Designing a minibinder against endoribonuclease YbeY

The target is endoribonuclease YbeY from Idiomarinaceae.

Target sequence: MSFYIDIQREIDAADLPSDTQIESYVLAVFKHLAIEHAELTIRITDAAEVQTLNREYRDKDKPTNVLSFPFEADLPPGITLDLPLLGDVILCEEVVRAEARAQNKALAHHFAHLVVHGTLHLLGYDHITDTEADAMEALERAILAALEIADPYAVTIADHTNQQTTDVDATHNNDNDSRSE

Starting binder sequence: SYDEFLHEFFRDLSENYPDDPEEQDRRFEEAYARLEPREQFFFERLFRYFKRLQARGLRLRFEGEN

Modelled complex:
């Protein structure tokens, strides 16, 4: 088994996951899917860069939480790699942090979810249809459970101010990534 | 075409400058500055991967012999 996880940090911000933590999030995906050889880049950057990428490649002139760019799709004909290079997962620190706060999640847990989500996209999973979305969310829940991270799609009942069930398929990550509009 | 540019650029680095990282960097910067913003992102990614392969004793492989 051989893996290479290139972590690029364009942002120096408090409470971001360590390199070892980010590696563990990616490796949990590979372990769950029985992948033995893979390489990818995890890039943590600012809203200006993500907005530019989202505009240029997704026709949306706004930042988003995560973009995924599969490498093989852009490789010109006649060039091949000796490596199983998946591509790049690009995370917008500011959006991810704001979402974690708004959803009452630990920053590291929300980050883990989006790294897992973006890595699954590089591996060809999508959520265009309701069936695809259900399948991808089930994978995310299973992988995050192995990391001891709570189900990001769970309805939160443990607010001391209420006893009601809230239907919360309302995380902002459903509207985000390089594949979500 | 952009695909032909990428093929020629990386083939040239591989064949003519395999042991000259400074010349590789200089040629990258010069070419990067002439590309459109939409082209720059993937070009930079491919250059970064080229350097990573090279550091590990590996190479991009080029079809189209002769």
């Amino acid at each position: 088994m051989s893996f290479y996880i290139d972590i690029q940090r364009e942002i120096d911000a408090a409470d971001l996951p360590s390199d070892t933590q980010i590696e563990s999030y990616v490796l949990a995906v590979f372990k769950h899917l029985a992948i033995e050889h893979a390489e990818l880049t995890i890039r943590i950057t600012d809203a200006a860069e993500v907005q530019t990428l989202n505009r240029e490649y997704r026709d949306k002139d706004k930042p988003t939480n995560v973009l995924s760019f599969p490498f093989e799709a852009d490789l010109p004909p006649g060039i091949t790699l000796d490596l199983p290079l998946l591509g790049d997962v690009i995370l917008c620190e500011e959006v991810v942090r704001a979402e974690a706060r708004a959803q009452n999640k630990a920053l590291a847990h929300h980050f883990a979810h989006l790294v897992v989500h973006g890595t699954l996209h590089l591996l060809g999973y999508d959520h265009i249809t309701d069936t695809e979305a259900d399948a991808m969310e089930a994978l995310e829940r299973a992988i995050l459970a192995a990391l001891e991270i709570a189900d990001p799609y769970a309805v939160t009942i443990a607010d001391h101010t209420n006893q009601q069930t809230t239907d919360v398929d309302a995380t902002h990550n459903n509207d985000n990534d390089s594949r979500s509009e | 075409s952009y695909d032909e540019f990428l093929h020629e650029f990386f083939r040239d680095l591989s064949e003519n400058y395999p042991d000259d990282p400074e010349e590789q960097d200089r040629r990258f910067e010069e070419a990067y500055a002439r590309l459109e913003p939409r082209e720059q992102f993937f070009f930079e990614r491919l250059f970064r991967y080229f350097k990573r392969l090279q550091a590990r004793g590996l190479r991009l492989r080029f079809e189209g012999e002769n």

The structures are computed, not measured, and so is every effect reported here, each of which rests on how a structure prediction model scores the interface.

1. Problem: The parent is the starting design, and the candidate carries one mutation, Glu63→Ala, in the binder's C-terminal loop. What happens when this charged side chain is cut back to a methyl group? Solution: The calculation is indifferent, and the parent stays. In the parent, binder Glu63 pairs backbone to backbone with the target's Gly78 and rests against it. Ala63 does both as well. The likely reason is that the contact runs mainly through the backbone, which the mutation leaves in place. Elsewhere, binder Arg38 loses its hydrogen bond to the backbone of the target's Glu56 and its packing on Tyr57, with no clear cost.

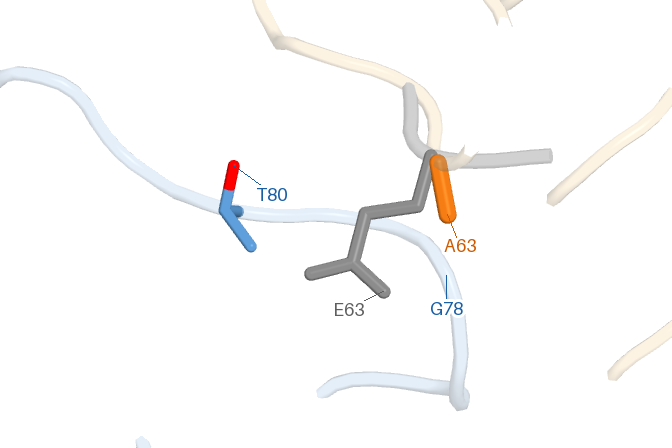
Close-up of Glu63→Ala with the target's Gly78 and Thr80; the old side chain is gray, the new one orange and the target's residues blue. Dashes in these pictures mark polar contacts in a single prediction; the text follows the consensus of the predictions, so the two can differ.

2. Problem: Glu63→Ala returns, now joined by His7→Phe in the binder's first helix. Does the pair do more than the alanine alone? Solution: Yes, the modelled interface improves, and this candidate becomes the parent with both mutations. Binder His7 packs on the target's Gly78 and Ile79, and Phe7 covers the same two residues. Since Glu63→Ala made little difference alone, the phenylalanine is the likelier source of the gain, though the two could also work together. A plausible reason is that a fully nonpolar ring suits Ile79 better than the more polar imidazole.

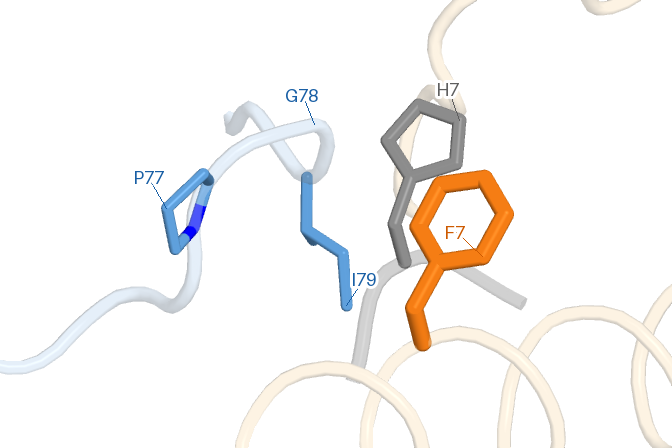
Close-up of His7→Phe with the target's Pro77, Gly78 and Ile79.

3. Problem: Two mutations are made together, Asp3→Pro near the start of the binder's first helix and Phe62→Ala in its C-terminal loop. Can the parent absorb both? Solution: The pair is strongly disfavored by the calculation, so the parent is kept. Binder Asp3 sits against the target's Pro76 and Pro77, whereas Pro3 keeps only Pro77. Phe62 packs on the target's Ile79, while Ala62 does little more than graze Gly78. Alanine is probably too small to replace the ring's nonpolar contact, but the pair doesn't show how the loss divides between the two positions.

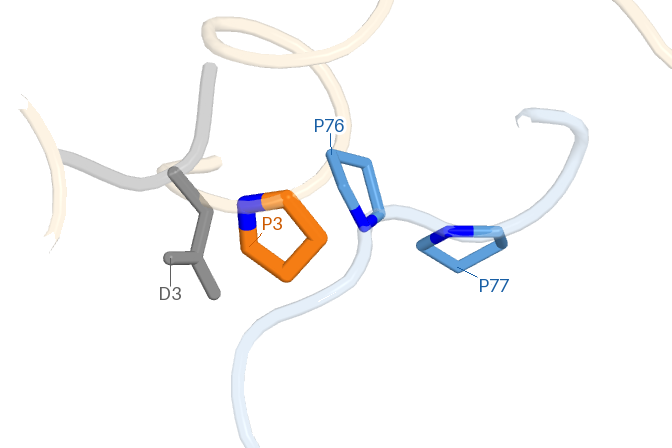
Close-up of Asp3→Pro with the target's Pro76 and Pro77.

4. Problem: Arg45→Leu and Arg56→Tyr both fall in the binder's third helix, and each removes a positive charge. How does the interface respond? Solution: It deteriorates badly in the model, and the candidate is dropped. In the parent, binder Arg45 forms salt bridges with the target's Asp74 and Asp88 and hydrogen-bonds to the backbone of Phe69, while Arg56 forms a salt bridge with Glu39. With both arginines gone, the model no longer places the binder with any confidence, so the new side chains can't be assigned contacts. Losing two positive charges that face acidic residues probably contributes, but the shares of the two mutations remain unknown.

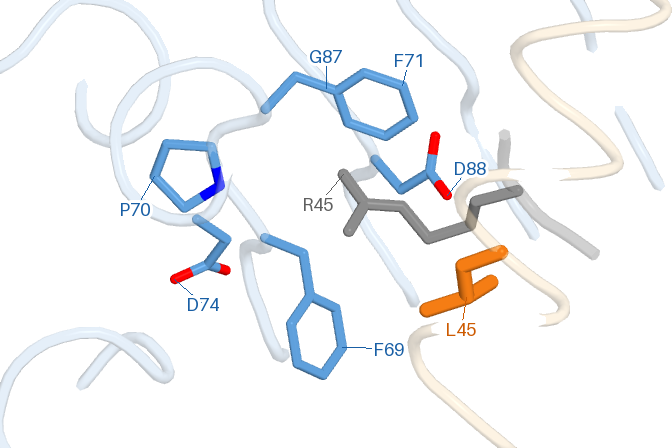
Close-up of Arg45→Leu with the target's Phe69, Pro70, Phe71, Asp74, Gly87 and Asp88.

5. Problem: Arg48→His changes another basic residue of the binder's third helix. Does this position depend on its arginine? Solution: Not noticeably, as the predicted effect is close to nil and the parent stands. Binder Arg48 packs on the target's Gln8 but also lies near Arg43, a residue of like charge. His48 has no lasting contact with the target. Giving up the packing while easing the repulsion may roughly cancel out.

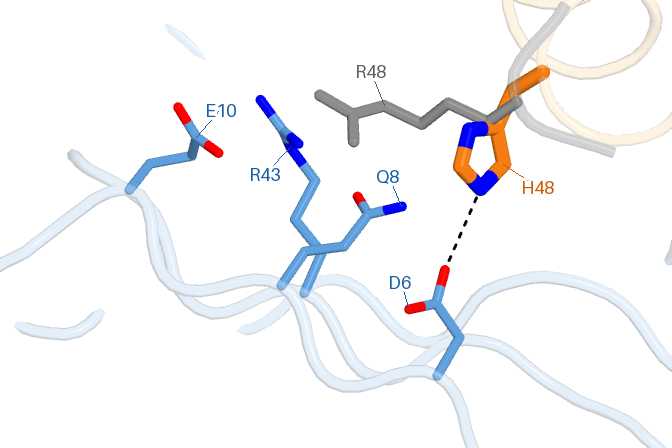
Close-up of Arg48→His with the target's Asp6, Gln8, Glu10 and Arg43.

6. Problem: Arg61→His is placed in the binder's C-terminal loop. Does the side chain here matter? Solution: The calculation scarcely separates the candidate from its parent, which is retained. Binder residue 61 pairs backbone to backbone with the target's Thr80 whether it is arginine or histidine, and His61 adds a hydrogen bond to Asp82. The preserved backbone pairing probably accounts for the tolerance, and the extra bond brings no visible gain.

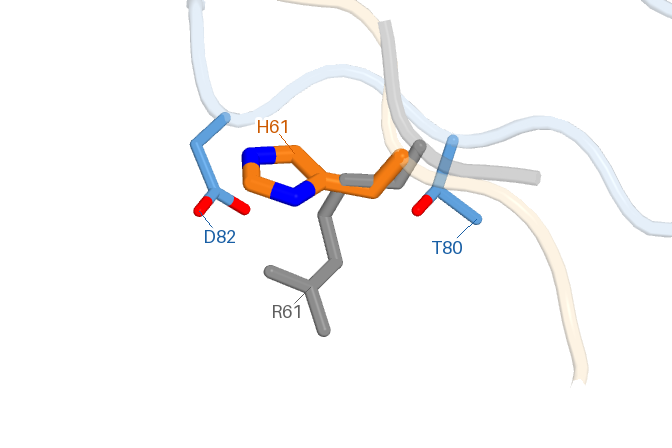
Close-up of Arg61→His with the target's Thr80 and Asp82.

7. Problem: Asp3→Thr revisits the start of the binder's first helix, this time as a single mutation. Is an uncharged polar residue acceptable there? Solution: It is disfavored by the calculation, and the parent keeps its aspartate. The contacts don't explain why: Thr3 still packs on the target's Pro76 and Pro77, just as Asp3 does, and binder Arg48 even gains a salt bridge with Asp88. Whatever aspartate contributes here, it isn't visible as a lost contact.

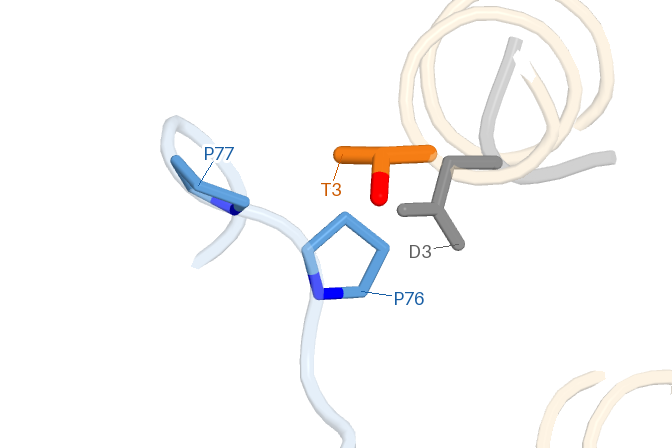
Close-up of Asp3→Thr with the target's Pro76 and Pro77.

8. Problem: Glu22→Ala lies in the binder's second helix. Does removing this charge reach the interface? Solution: Hardly at all, since the prediction stays level and the parent is unchanged. Neither Glu22 nor Ala22 has a steady contact with the target, which fits the flat result. Small gains appear elsewhere, with binder Leu46 packing on the target's Phe71 and Arg52 on Asp6, but they don't lift the candidate.

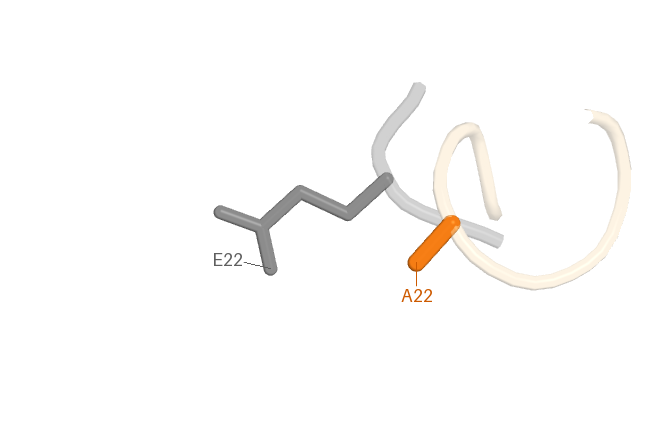
Close-up of Glu22→Ala, where no target residue is close enough to be drawn.

9. Problem: Glu44→Met swaps a charged residue of the binder's third helix for a long nonpolar one. What does the model make of it? Solution: The mutation is favored by the calculation and joins the parent. Neither Glu44 nor Met44 holds a steady contact with the target, so the gain can't be read from this position directly. The visible change is next door, where binder Arg45 now packs on the target's Phe69 and Phe71 and hydrogen-bonds to the backbone of Pro70. Against that, binder Leu53 loses Leu81 and Leu58 loses Leu83. A better-settled Arg45 is a possible reason, not an established one.

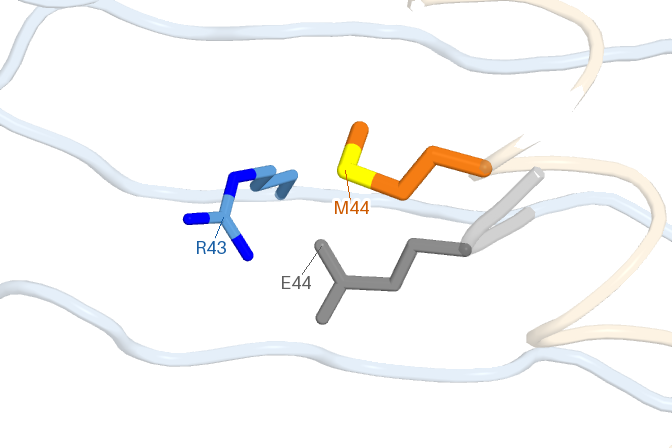
Close-up of Glu44→Met with the target's Arg43.

10. Problem: Arg38→Lys keeps the positive charge at the start of the binder's third helix but changes the group that carries it. Is that enough? Solution: Seemingly so, as the modelled interface holds steady, with no gain to displace the parent. Arg38 uses its side chain to hydrogen-bond to the backbone of the target's Glu56, and its own backbone bonds to Tyr57. Lys38 keeps only the backbone bond. The side-chain bond therefore appears to add little to the prediction.

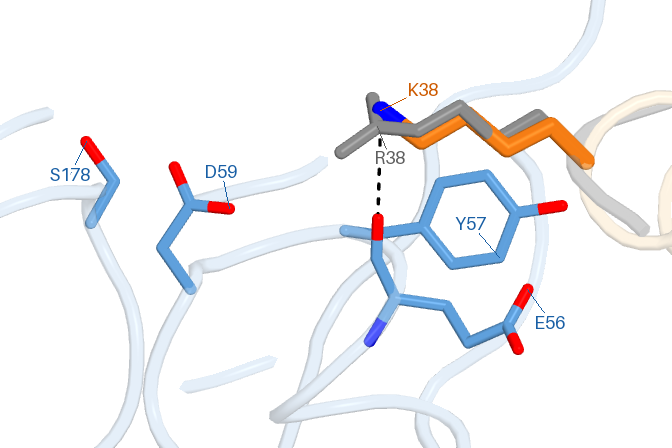
Close-up of Arg38→Lys with the target's Glu56, Tyr57, Asp59 and Ser178.

11. Problem: Glu15→Gln in the binder's first helix is combined with Phe42→His in the third. How does the pair fare? Solution: The modelled interface deteriorates, and the parent is kept. Residue 15 has no steady target contact before or after. Binder Phe42 packs on the target's Phe71, Asp74 and Leu75, whereas His42 keeps only Asp74, packing on it and hydrogen-bonding to its backbone. Arg45 also loses its packing on Phe69 and Phe71 and its bond to Pro70. Less nonpolar cover may be part of the cause, but the pair can't assign it to either mutation.

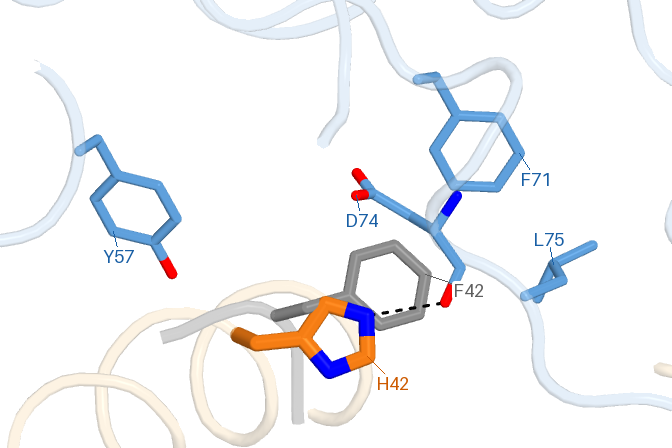
Close-up of Phe42→His with the target's Tyr57, Phe71, Asp74 and Leu75.

12. Problem: Tyr49→Leu replaces an aromatic residue that carries a hydroxyl with a smaller, wholly nonpolar one, midway along the binder's third helix. Is the exchange worthwhile? Solution: The calculation favors it, and Leu49 passes into the parent. Binder Tyr49 hydrogen-bonds to the target's Glu39 and packs on Leu81 and Leu85. Leu49 gives up that bond and packs on Phe71 and Leu85, while binder Leu53 and Leu60 now reach Leu81. Leucine probably suits these nonpolar neighbors well enough to outweigh the lost bond, even though Arg45 and Leu46 give up some packing.

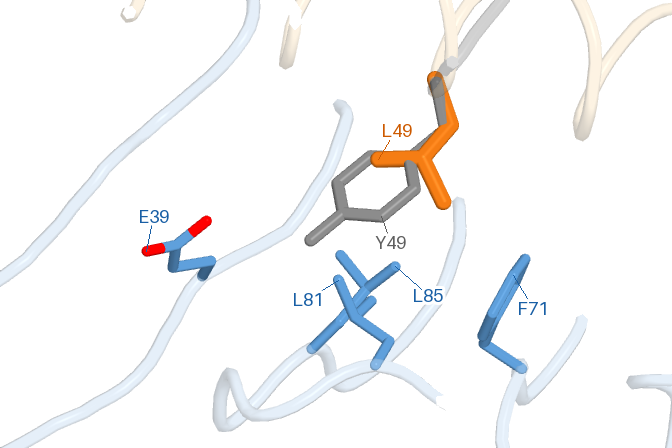
Close-up of Tyr49→Leu with the target's Glu39, Phe71, Leu81 and Leu85.

13. Problem: Ala33→Pro puts a proline into the binder's second helix, a residue that often disturbs helices. Does the interface feel it? Solution: Very little, according to the model, and the parent carries on unaltered. Neither Ala33 nor Pro33 has a steady contact with the target, which is consistent with the small effect. Binder Arg38 does lose its packing on the target's Tyr57.

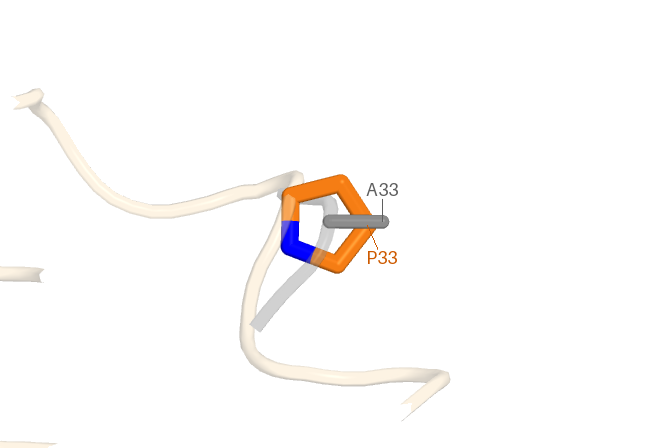
Close-up of Ala33→Pro, where no target residue is close enough to be drawn.

14. Problem: Arg61→His comes back, now in a parent that also carries Met44 and Leu49. Does the new background change the answer? Solution: No, the prediction again barely moves, and arginine stays. His61 keeps the backbone pairing with the target's Thr80, but this time forms no hydrogen bond to Asp82. The result still fits a position that works mainly through its backbone.

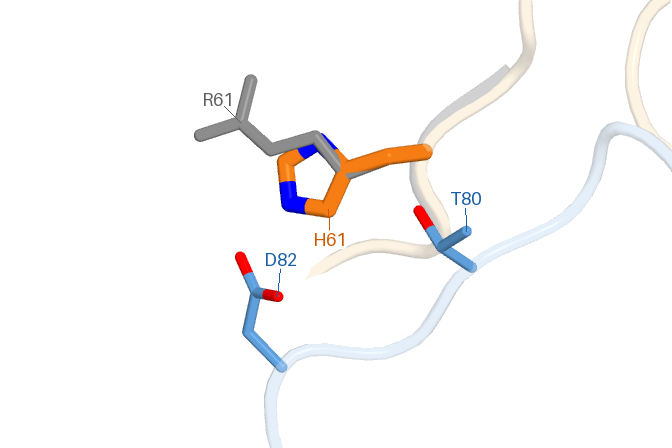
Close-up of Arg61→His with the target's Thr80 and Asp82.

15. Problem: Phe42→His is now tried without the change at residue 15, and beside Leu49 instead of Tyr49. What does it do alone? Solution: The calculation rates it on a par with the parent, which is kept. As before, His42 gives up the target's Phe71 and Leu75 but stays on Asp74, with a hydrogen bond to its backbone. Binder Leu46 gains packing on Phe71 and Leu49 on Leu81, which may make up for the lost cover. The earlier deterioration therefore can't be pinned on histidine alone, because both the partner mutation and the background differ.

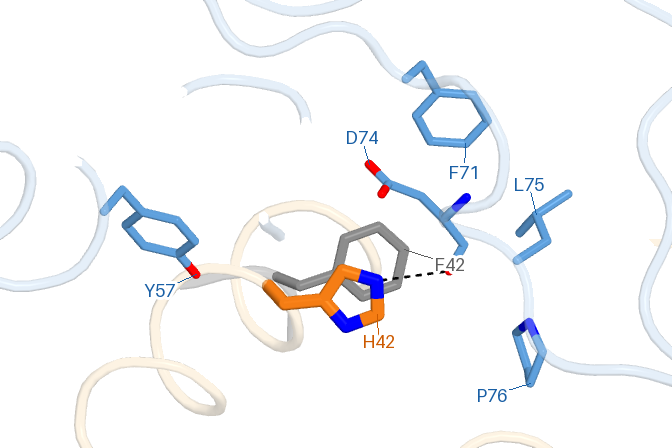
Close-up of Phe42→His with the target's Tyr57, Phe71, Asp74, Leu75 and Pro76.

The best design overall is the parent that stands at this point, with His7→Phe, Glu44→Met, Tyr49→Leu and Glu63→Ala. Its modelled interface is far better than that of the starting design.

Final binder sequence: SYDEFLFEFFRDLSENYPDDPEEQDRRFEEAYARLEPREQFFFMRLFRLFKRLQARGLRLRFAGEN

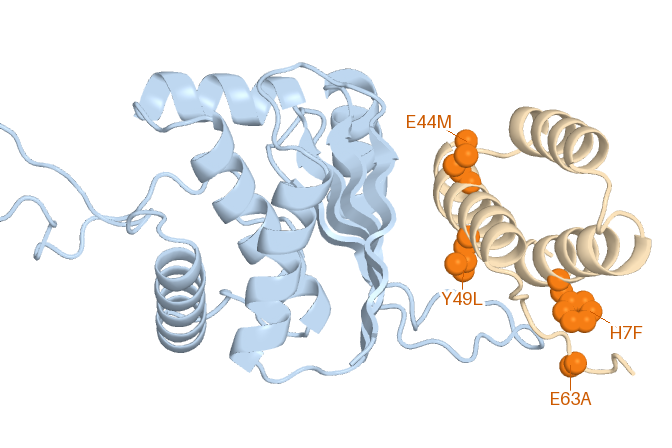
The whole final complex, with the target in pale blue, the binder in pale orange and the side chains that differ from the start as orange spheres.

What does this target want from a binder? The predictions favor nonpolar side chains against its nonpolar patches: phenylalanine at binder position 7, over Gly78 and Ile79, and leucine at 49, against Phe71 and Leu85. Phe41, Leu53, Leu58 and Leu60 also pack on nonpolar target residues, though they were never varied. Arginines at 45 and 56 face Asp74, Asp88 and Glu39, and losing both together is strongly disfavored, so keeping positive charge there is the safer choice. Asp3 is also best kept: threonine alone is disfavored, for reasons the contacts don't show.

Other positions are more forgiving. Residues 61 and 63 pair through their backbones and tolerate a changed side chain, 38 accepts lysine, and 48 accepts histidine. Position 42 accepts histidine in the final background, but not when paired with Glu15→Gln in an earlier one. Methionine at 44 is favored without touching the target, so its benefit is harder to carry over to other designs. The predictions advise against removing Arg45 and Arg56 together, or shrinking Phe62 while also replacing Asp3.